Tuning a nanobody against a cyanobacterial NIL domain

The surface this nanobody covered, on a NIL domain-containing protein from Cyanophyceae, was mostly helical. Its main helix ran from a polar, acidic end through a patch of alanines and isoleucine to an aspartate, with a second helix and some strand residues alongside. Nothing here was made or assayed: the structures and the effects on binding are all predictions.

Target sequence: MANTIHQTIRLCIPKKYQKEPIISKLISEYHLNVNICAALLGADSYSSGWFDLDLDGEENSIQAAIAYLTDLDVLVKTSEEQY

Starting nanobody: QVQLVESGGGLVQAGGSLRLSCAASGNIGKHYLMGWYRQTPGSQRELVATILMRRDGAAGNTNYVDSVKGRFTISGDNAKNTVYLQMSSLKPEDTAVYYCNLRDLPVPPTDYDEYWGQGTQVTVSS

Here is the predicted structure of the unmutated complex.
């Protein structure tokens, strides 16, 4: 039986990926439930977008998504951070 | 093909510590998961911990079953394709056969190859 896990991540998506459907791919290609818990977006062409996401899905899908985000160099942190 | 070599099991008193290790060899992909599962007689094999391994990077994201959080730590040495499970504050309930697991991890996810070790017994006496 497949394990469903919950993973919290933070992304920083630089301008060079402005037209890349990174978050939508997590849903469509990785089959994850994605909740955007917080976001900070700049209006200018030099700002990065910051996102805090809750991911739910199968372990392989979560870890494949993390591998993808890490390869793009947009993953800031995973898991629950201590206060 | 991938071969997994486990070590580090044994008998320990409650409250004690053990360190398991598992070295992988063979044709391993760019991304893969390694970790441990455990099984007691009459039960299904249960996830203990996994770690995202990357051939060209540092060991990555970890996942733990709730019952071991704070007591067990999984870590990886990507250069040696080896993972370690540091088991601390052991309880009799941790007694089980522990199996090393490796799964190729396609990105994005598709069907994958999976490999198991032969298992190592961990026995925690009260």
């Amino acid at each position: 039986m497949a394990n469903t896990i919950h993973q919290t991540i933070r992304l920083c998506i630089p301008k060079k990926y402005q037209k890349e459907p990174i978050i939508s791919k997590l849903i469509s290609e990785y089959h994850l439930n994605v909740n955007i818990c917080a976001a900070l977006l700049g209006a200018d062409s030099y700002s990065s977008g910051w996102f805090d996401l809750d991911l739910d899905g199968e372990e392989n899908s979560i870890q494949a998504a993390i591998a993808y985000l890490t390869d793009l160099d947009v993953l800031v942190k995973t898991s629950e951070e201590q206060y | 093909q991938v071969q997994l070599v486990e070590s580090g099991g044994g008998l320990v008193q409650a409250g004690g510590s053990l360190r398991l290790s598992c070295a992988a060899s063979g044709n391993i992909g760019k991304h893969y998961l390694m970790g441990w599962y455990r099984q007691t007689p009459g039960s299904q094999r249960e996830l203990v911990a996994t770690i995202l391994m990357r051939r060209d990077g540092a060991a990555g994201n970890t996942n733990y079953v709730d019952s071991v959080k704070g007591r067990f730590t999984i870590s990886g040495d990507n250069a040696k394709n080896t993972v370690y499970l540091q088991m601390s504050s052991l309880k009799p309930e941790d007694t089980a056969v522990y199996y090393c697991n490796l799964r190729d991890l396609p990105v994005p996810p598709t069907d994958y190859d999976e490999y198991w070790g032969q298992g190592t017994q961990v026995t925690v006496s009260s």

Numbering is sequential along each chain, not an antibody scheme. Substitutions are always in the binder, and the residues they contact are the target's. A script chose the substitutions, and each variant was built on and compared with the current lead, initially the starting nanobody.

1. Arg54→His + Pro106→Trp + Tyr112→Asp. In CDR2, Arg54 lay against target Thr70 and formed a salt bridge with Asp71. In CDR3, Pro106 grazed target Ala64 and Tyr112 rested on Asn60. Predicted binding was severely impaired. The variant could not be placed reliably, so its contacts are unknown. Losing a positive charge and adding a negative one near an acidic surface may have contributed.

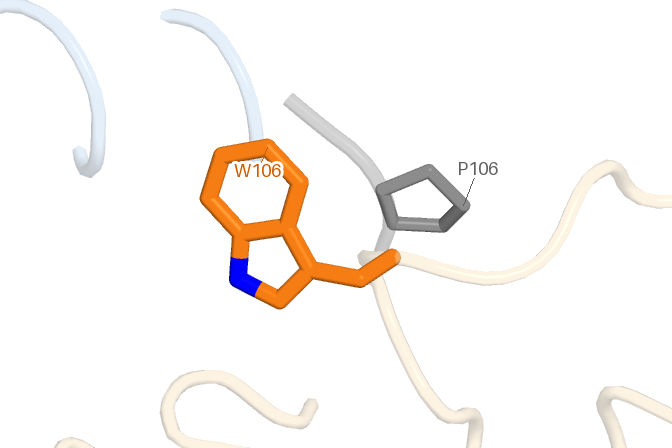
Pro106→Trp laid onto the earlier pose, with the old side chain gray and the new one orange; target residues, blue in close-ups, are too distant to appear here. Dashes in these pictures mark polar contacts in a single prediction; the text follows the consensus of the predictions, so the two can differ.

2. His31→Lys + Arg103→Asn + Pro108→Ile. CDR1 His31 sat on target Ala67 and hydrogen-bonded to Asp71. In CDR3, Arg103 paired with target Glu59 and hydrogen-bonded to Asn60, while Pro108 leaned on Tyr30. In the predictions, this variant performed far worse than the current lead. No dependable complex emerged, and with three contact sites disturbed together, no single substitution can be blamed.

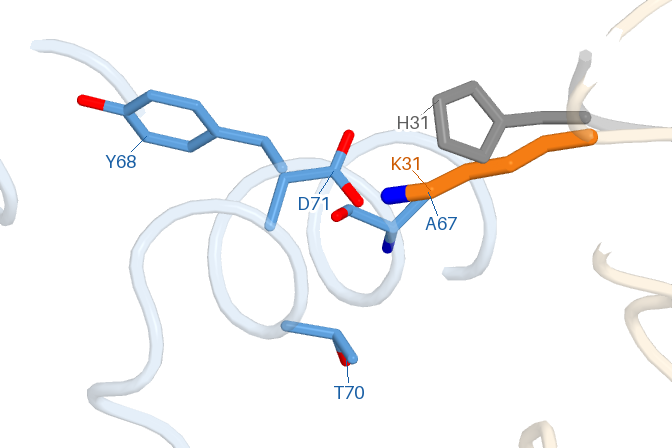
His31→Lys laid onto the earlier pose, beside target Ala67, Tyr68, Thr70 and Asp71.

3. His31→Met + Leu52→Glu. His31 supplied a hydrogen bond to target Asp71, and CDR2 Leu52 covered target Ile66 and Ala67. The pair was expected to weaken binding greatly. The binding geometry was uncertain, but methionine cannot donate that hydrogen bond, and a glutamate would probably be costly to bury against a nonpolar patch.

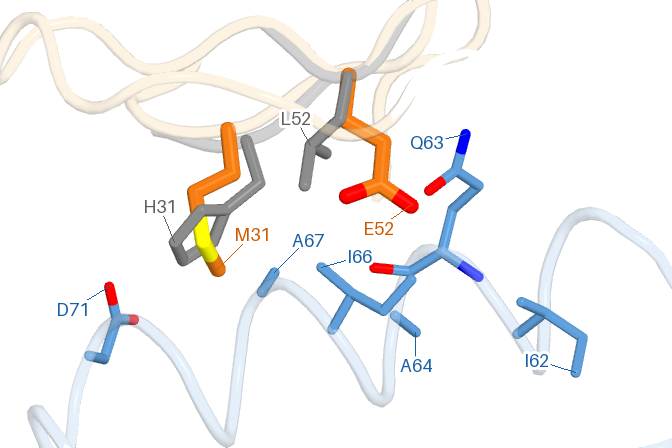
His31→Met + Leu52→Glu laid onto the earlier pose, near target Ile66, Ala67 and Asp71.

4. Leu105→Phe + Val107→Ile + Pro109→Thr. All three CDR3 residues touched target Ala64. Leu105 also met Asn60 and Gln63, Val107 met Tyr30 and Tyr68, and Pro109 met Tyr30 and Ser61. Modelled binding deteriorated sharply, leaving no trustworthy placement. The phenyl ring may have been too bulky, or the loop may have needed proline's rigidity.

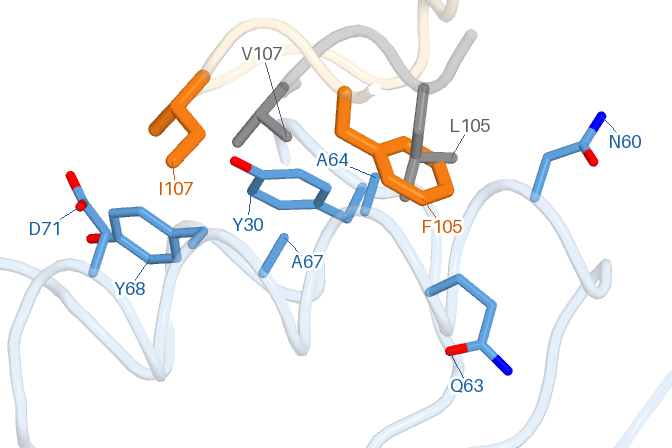
Leu105→Phe + Val107→Ile, with target Tyr30, Gln63, Ala64 and Tyr68.

5. Arg103→Leu + Leu105→Ile. Arg103 made polar bonds to target Glu59 and Asn60, and Leu105 lay across Asn60, Gln63 and Ala64. Computed binding dropped steeply, and the starting design remained the current lead. The new contacts could not be resolved. Leucine offers neither a charge nor a side-chain donor, so it plausibly suited the polar end of the helix poorly.

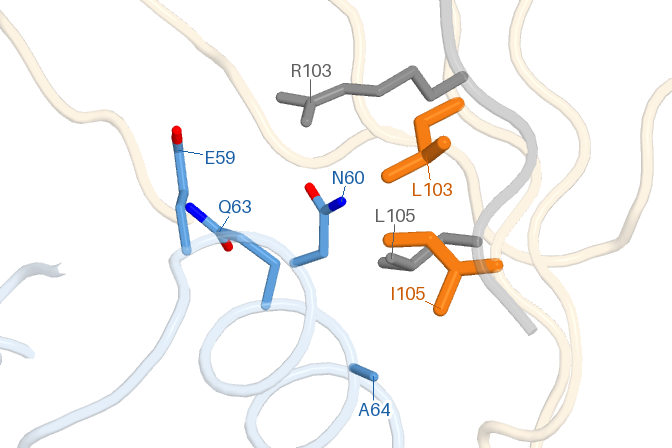
Arg103→Leu + Leu105→Ile, with target Glu59, Asn60, Gln63 and Ala64.

6. Leu33→Asn + Arg54→Lys + Asp104→Glu. CDR1 Leu33 pressed against target Glu59 and Gln63, Arg54 bridged to Asp71, and CDR3 Asp104 had no stable partner. The result was a predicted affinity gain, and this variant became the current lead. Asn33 hydrogen-bonded to target Glu59, Asn60 and Gln63, and Glu104 made a backbone hydrogen bond to Asn60, while Lys54 only brushed Thr70. In the binder's framework, Leu47 settled against target Asn3 and Glu59, and Asn63 gained a hydrogen bond to Glu59. Giving polar target groups a polar partner likely helped outweigh the losses, which included Arg103's hydrogen bond to Asn60 and some CDR3 packing, although the credit belongs to the whole trio.

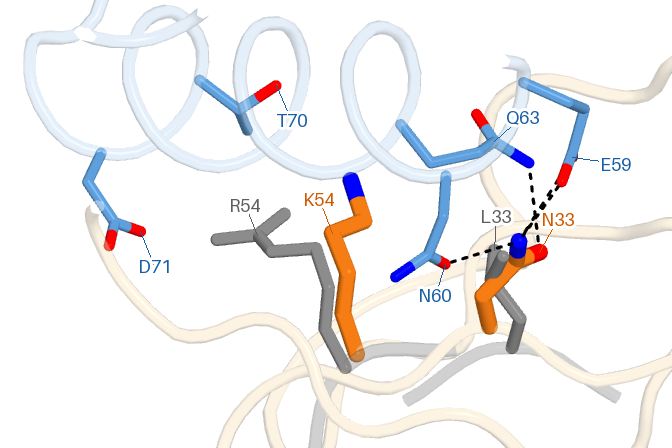
Leu33→Asn + Arg54→Lys, with target Glu59, Asn60, Gln63, Thr70 and Asp71.

7. Leu105→Lys + Thr110→Ala. Leu105 covered target Gln63 and Ala64, while CDR3 Thr110 just reached the target's His31. Binding was predicted to be badly impaired, with no reliable docking. A charge forced against the alanine patch seems a likelier cause than the loss of threonine's marginal contact.

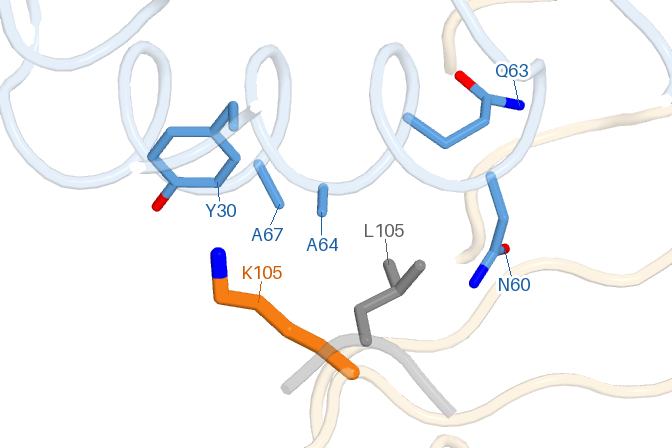
Leu105→Lys laid onto the earlier pose, near target Asn60, Gln63, Ala64 and Ala67.

8. Asn33→Gly + Thr50→Arg. Asn33 bonded to target Glu59, Asn60 and Gln63, and CDR2 Thr50 also hydrogen-bonded to Glu59. The variant was computed to perform much worse than the current lead, and its position on the target was unresolved. Glycine removes the amide altogether. Arginine could in principle pair with glutamate, but may not have fitted a space filled by threonine.

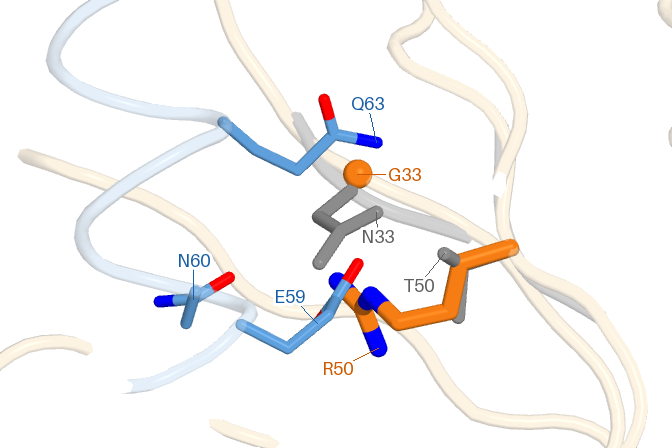
Asn33→Gly + Thr50→Arg laid onto the earlier pose, with target Glu59, Asn60 and Gln63.

9. Pro108→Val + Tyr112→Thr. Pro108 now only skimmed target Glu29, and Tyr112 still rested on Asn60. These substitutions were expected to weaken binding substantially, and gave no credible complex. Such modest contacts do not explain so large a loss; a change in CDR3 shape without the proline is one possibility.

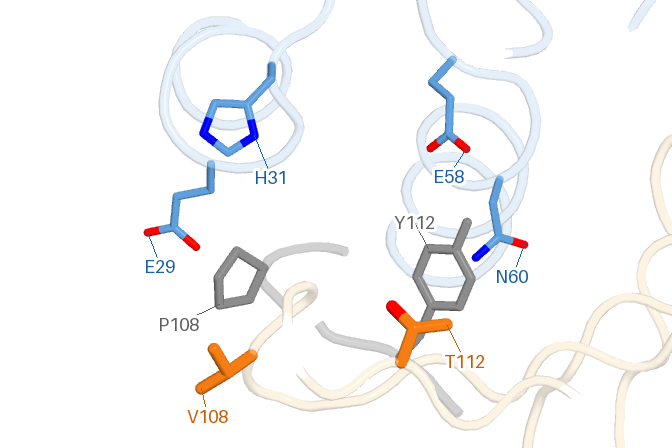
Pro108→Val + Tyr112→Thr laid onto the earlier pose, with target Glu29, His31, Glu58 and Asn60.

10. Asn33→Leu + Pro108→Ser. Asn33 held its hydrogen bonds at the polar end of the target helix, and Pro108 lay at the fringe by target Glu29. Predicted binding deteriorated markedly, with no settled pose. Leucine cannot make those bonds, but the starting design had docked with it, so replacing Pro108 may well have added to the damage.

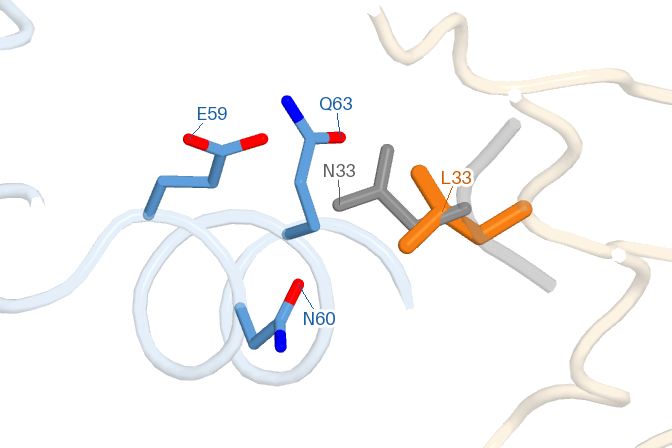
Asn33→Leu, with target Glu59, Asn60 and Gln63.

11. Lys30→Ile + Asn33→Gln + Leu52→Asn. CDR1 Lys30 formed a salt bridge with target Asp71, Asn33 bonded to Glu59, Asn60 and Gln63, and Leu52 covered Ile66 and Ala67. Modelled binding fell a long way, and no contacts could be assigned. Removing a charge, lengthening an amide and making a hydrophobic contact polar could each have spoiled a different part of the fit.

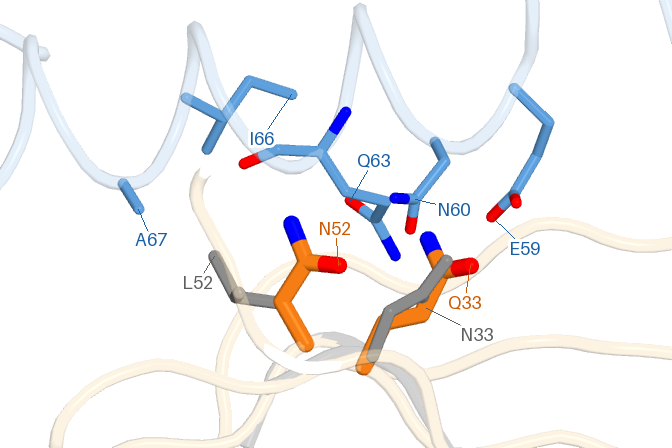
Asn33→Gln + Leu52→Asn laid onto the earlier pose, with target Glu59, Asn60, Gln63, Ile66 and Ala67.

12. Leu105→Ile + Val107→Leu. Leu105 sat on target Gln63 and Ala64, whereas Val107 by now hardly reached Tyr30. Predicted affinity rose, making this the current lead. Ile105 kept the same partners, and Leu107 nestled against target Tyr30, Ala67 and Tyr68. Binder Leu52 also picked up target Gln63, and Lys54 formed a salt bridge with Asp71. Leucine's longer reach probably filled space that valine had left open. Isoleucine's acceptability here also points toward Arg103→Leu as the problem in variant 5, though the backgrounds differed.

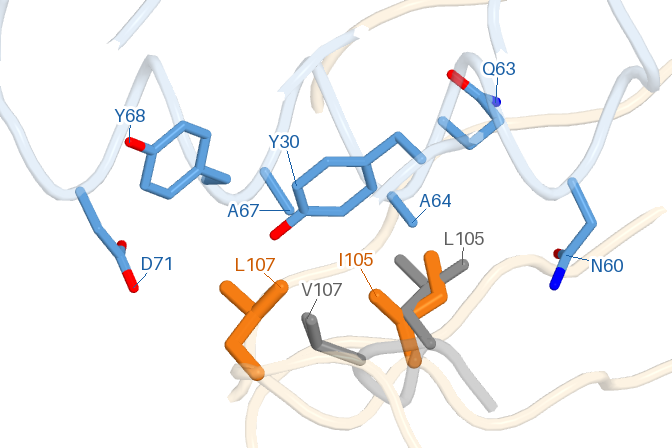
Leu105→Ile + Val107→Leu, with target Tyr30, Gln63, Ala64, Ala67 and Tyr68.

13. Ile51→Val + Leu107→Pro. CDR2 Ile51 made glancing contact with target Gln63, and Leu107 lay against Tyr30, Ala67 and Tyr68. Computed binding was heavily impaired. Val51 kept the glancing contact, but Pro107 had no lasting partner. Binder Pro109 came away from target Glu29 and Tyr30, with Pro108 meeting Tyr30 instead. This suggests that the loss came mainly from removing the leucine and rearranging the loop.

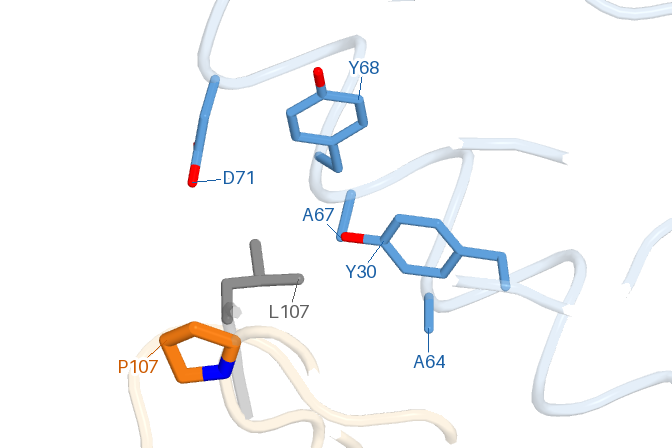
Leu107→Pro, with target Tyr30, Ala64, Ala67, Tyr68 and Asp71.

14. Glu104→Lys + Tyr112→Thr. Both CDR3 residues adjoined target Asn60, Glu104 only lightly by this stage and Tyr112 more closely. The variant was predicted to perform on par with the current lead, and was not carried forward. Lys104 had no consistent contact and Thr112 merely grazed Asn60. Neither original side chain appears essential, which casts further suspicion on Pro108→Val in variant 9.

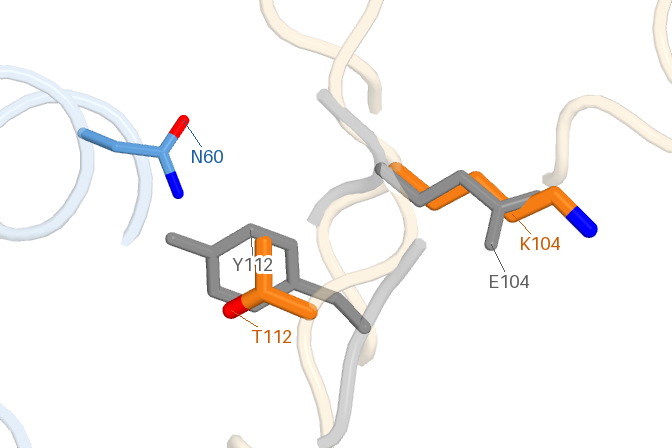
Glu104→Lys + Tyr112→Thr, with target Asn60.

15. Thr50→Pro + Pro109→Gln + Tyr112→Ile. Thr50 hydrogen-bonded to target Glu59, Pro109 lay against Glu29 and Tyr30, and Tyr112 touched Asn60. The combination was expected to weaken binding drastically, and yielded no convincing pose. Proline at 50 removes the hydroxyl and could distort the backbone, while glutamine at 109 may have loosened CDR3 against the second helix.

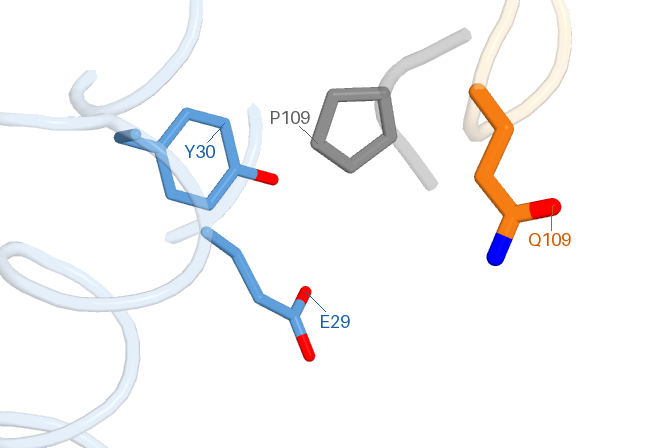
Pro109→Gln laid onto the earlier pose, with target Glu29 and Tyr30.

16. Leu52→Met + Ile105→Tyr. Leu52 contacted target Gln63, Ile66 and Ala67, and Ile105 contacted Gln63 and Ala64. In the model, binding deteriorated greatly and the orientation became uncertain. Together with variant 4, this hints that position 105 had little room for an aromatic ring, although neither ring was tried alone.

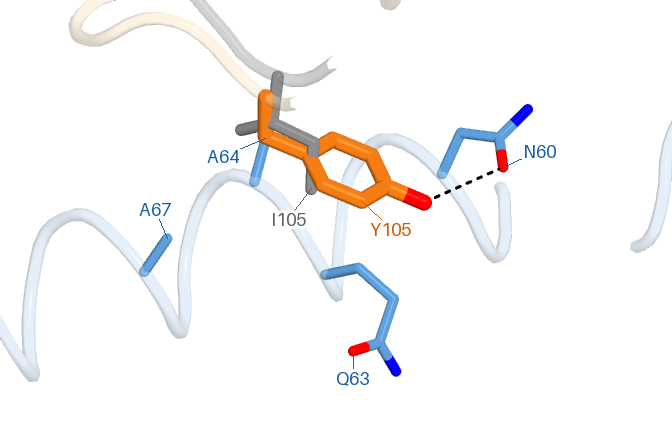
Ile105→Tyr, with target Asn60, Gln63, Ala64 and Ala67.

17. His31→Tyr + Arg103→Lys. Binder His31 touched target Ala67 and hydrogen-bonded to Asp71, while Arg103 now simply rested on Asn60. Predicted binding rose, and the variant became the current lead. Tyr31 kept both interactions and also lay against Asp71, and Lys103 stayed on Asn60. Binder Leu107 traded target Tyr30 and Ala67 for Asp71, and Lys54 lost its salt bridge. The larger ring may have covered this end of the helix better while still donating a hydrogen bond, but its effect was not separated from the lysine's.

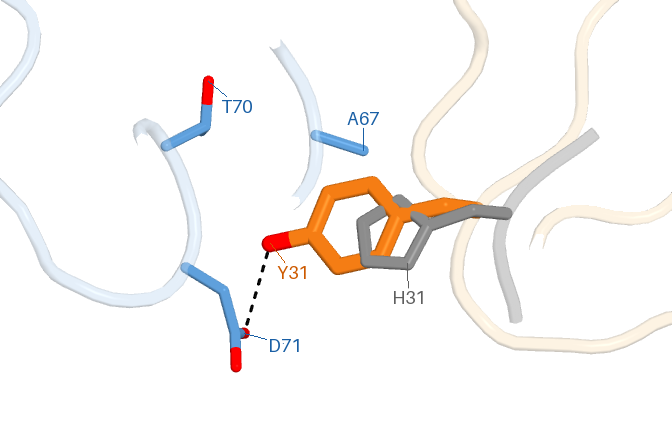
His31→Tyr, with target Ala67, Thr70 and Asp71.

18. Tyr31→His + Lys103→Arg + Pro106→Ser. Tyr31 engaged target Ala67 and Asp71, Lys103 touched Asn60, and Pro106 had no regular partner. The outcome was a large predicted affinity loss. Binder His31 kept the hydrogen bond to target Asp71 but not the packing, and Lys30 and Leu107 also lost their interactions with that aspartate. New salt bridges from Arg103 to target Glu58 and from Lys54 to Asp71 evidently did not compensate. Undoing the previous gain likely explains part of the fall, and a more flexible loop with Ser106 may explain the rest.

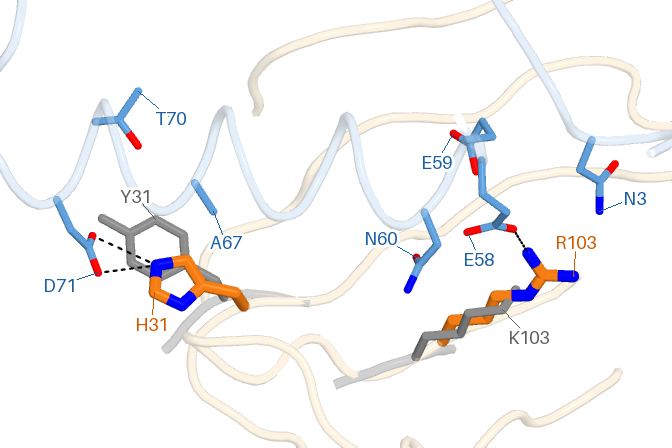
Tyr31→His + Lys103→Arg, with target Glu58, Glu59, Asn60, Ala67 and Asp71.

The best design overall was variant 17, which had a confidently modelled interface and was predicted to bind far better than the start. It carried His31→Tyr + Leu33→Asn + Arg54→Lys + Arg103→Lys + Asp104→Glu + Leu105→Ile + Val107→Leu.

Final nanobody: QVQLVESGGGLVQAGGSLRLSCAASGNIGKYYNMGWYRQTPGSQRELVATILMKRDGAAGNTNYVDSVKGRFTISGDNAKNTVYLQMSSLKPEDTAVYYCNLKEIPLPPTDYDEYWGQGTQVTVSS

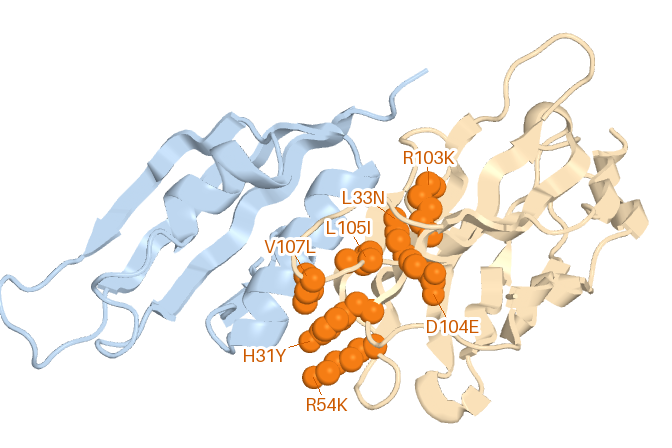
The whole final complex, with the target pale blue, the binder pale orange and the side chains that differ from the start as orange spheres.

The predictions favor a binder that follows the changing chemistry along the target's main helix, bearing in mind that no substitution was tried alone. At target Glu59, Asn60 and Gln63, they favor compact hydrogen-bonding side chains, namely binder Asn33 and Thr50, supported by framework Asn61 and Asn63, with a long basic residue at 103. Across target Ala64 to Tyr68, they favor aliphatic side chains: binder Leu52, Ile105 and Leu107. At target Asp71, they favor a positive charge from binder Lys30 and an aromatic donor from Tyr31, while binder Pro109 covers target Glu29 and Tyr30 on the second helix.

Binder positions 104 and 112 looked the most forgiving. The changes to avoid, on this evidence, are charged or polar residues at 52, a charge or an aromatic ring at 105, arginine or proline at 50, and proline at 107. Every variant that replaced a CDR3 proline at 106, 108 or 109 was also predicted to bind far worse, so those are best kept even where they make little contact with the target.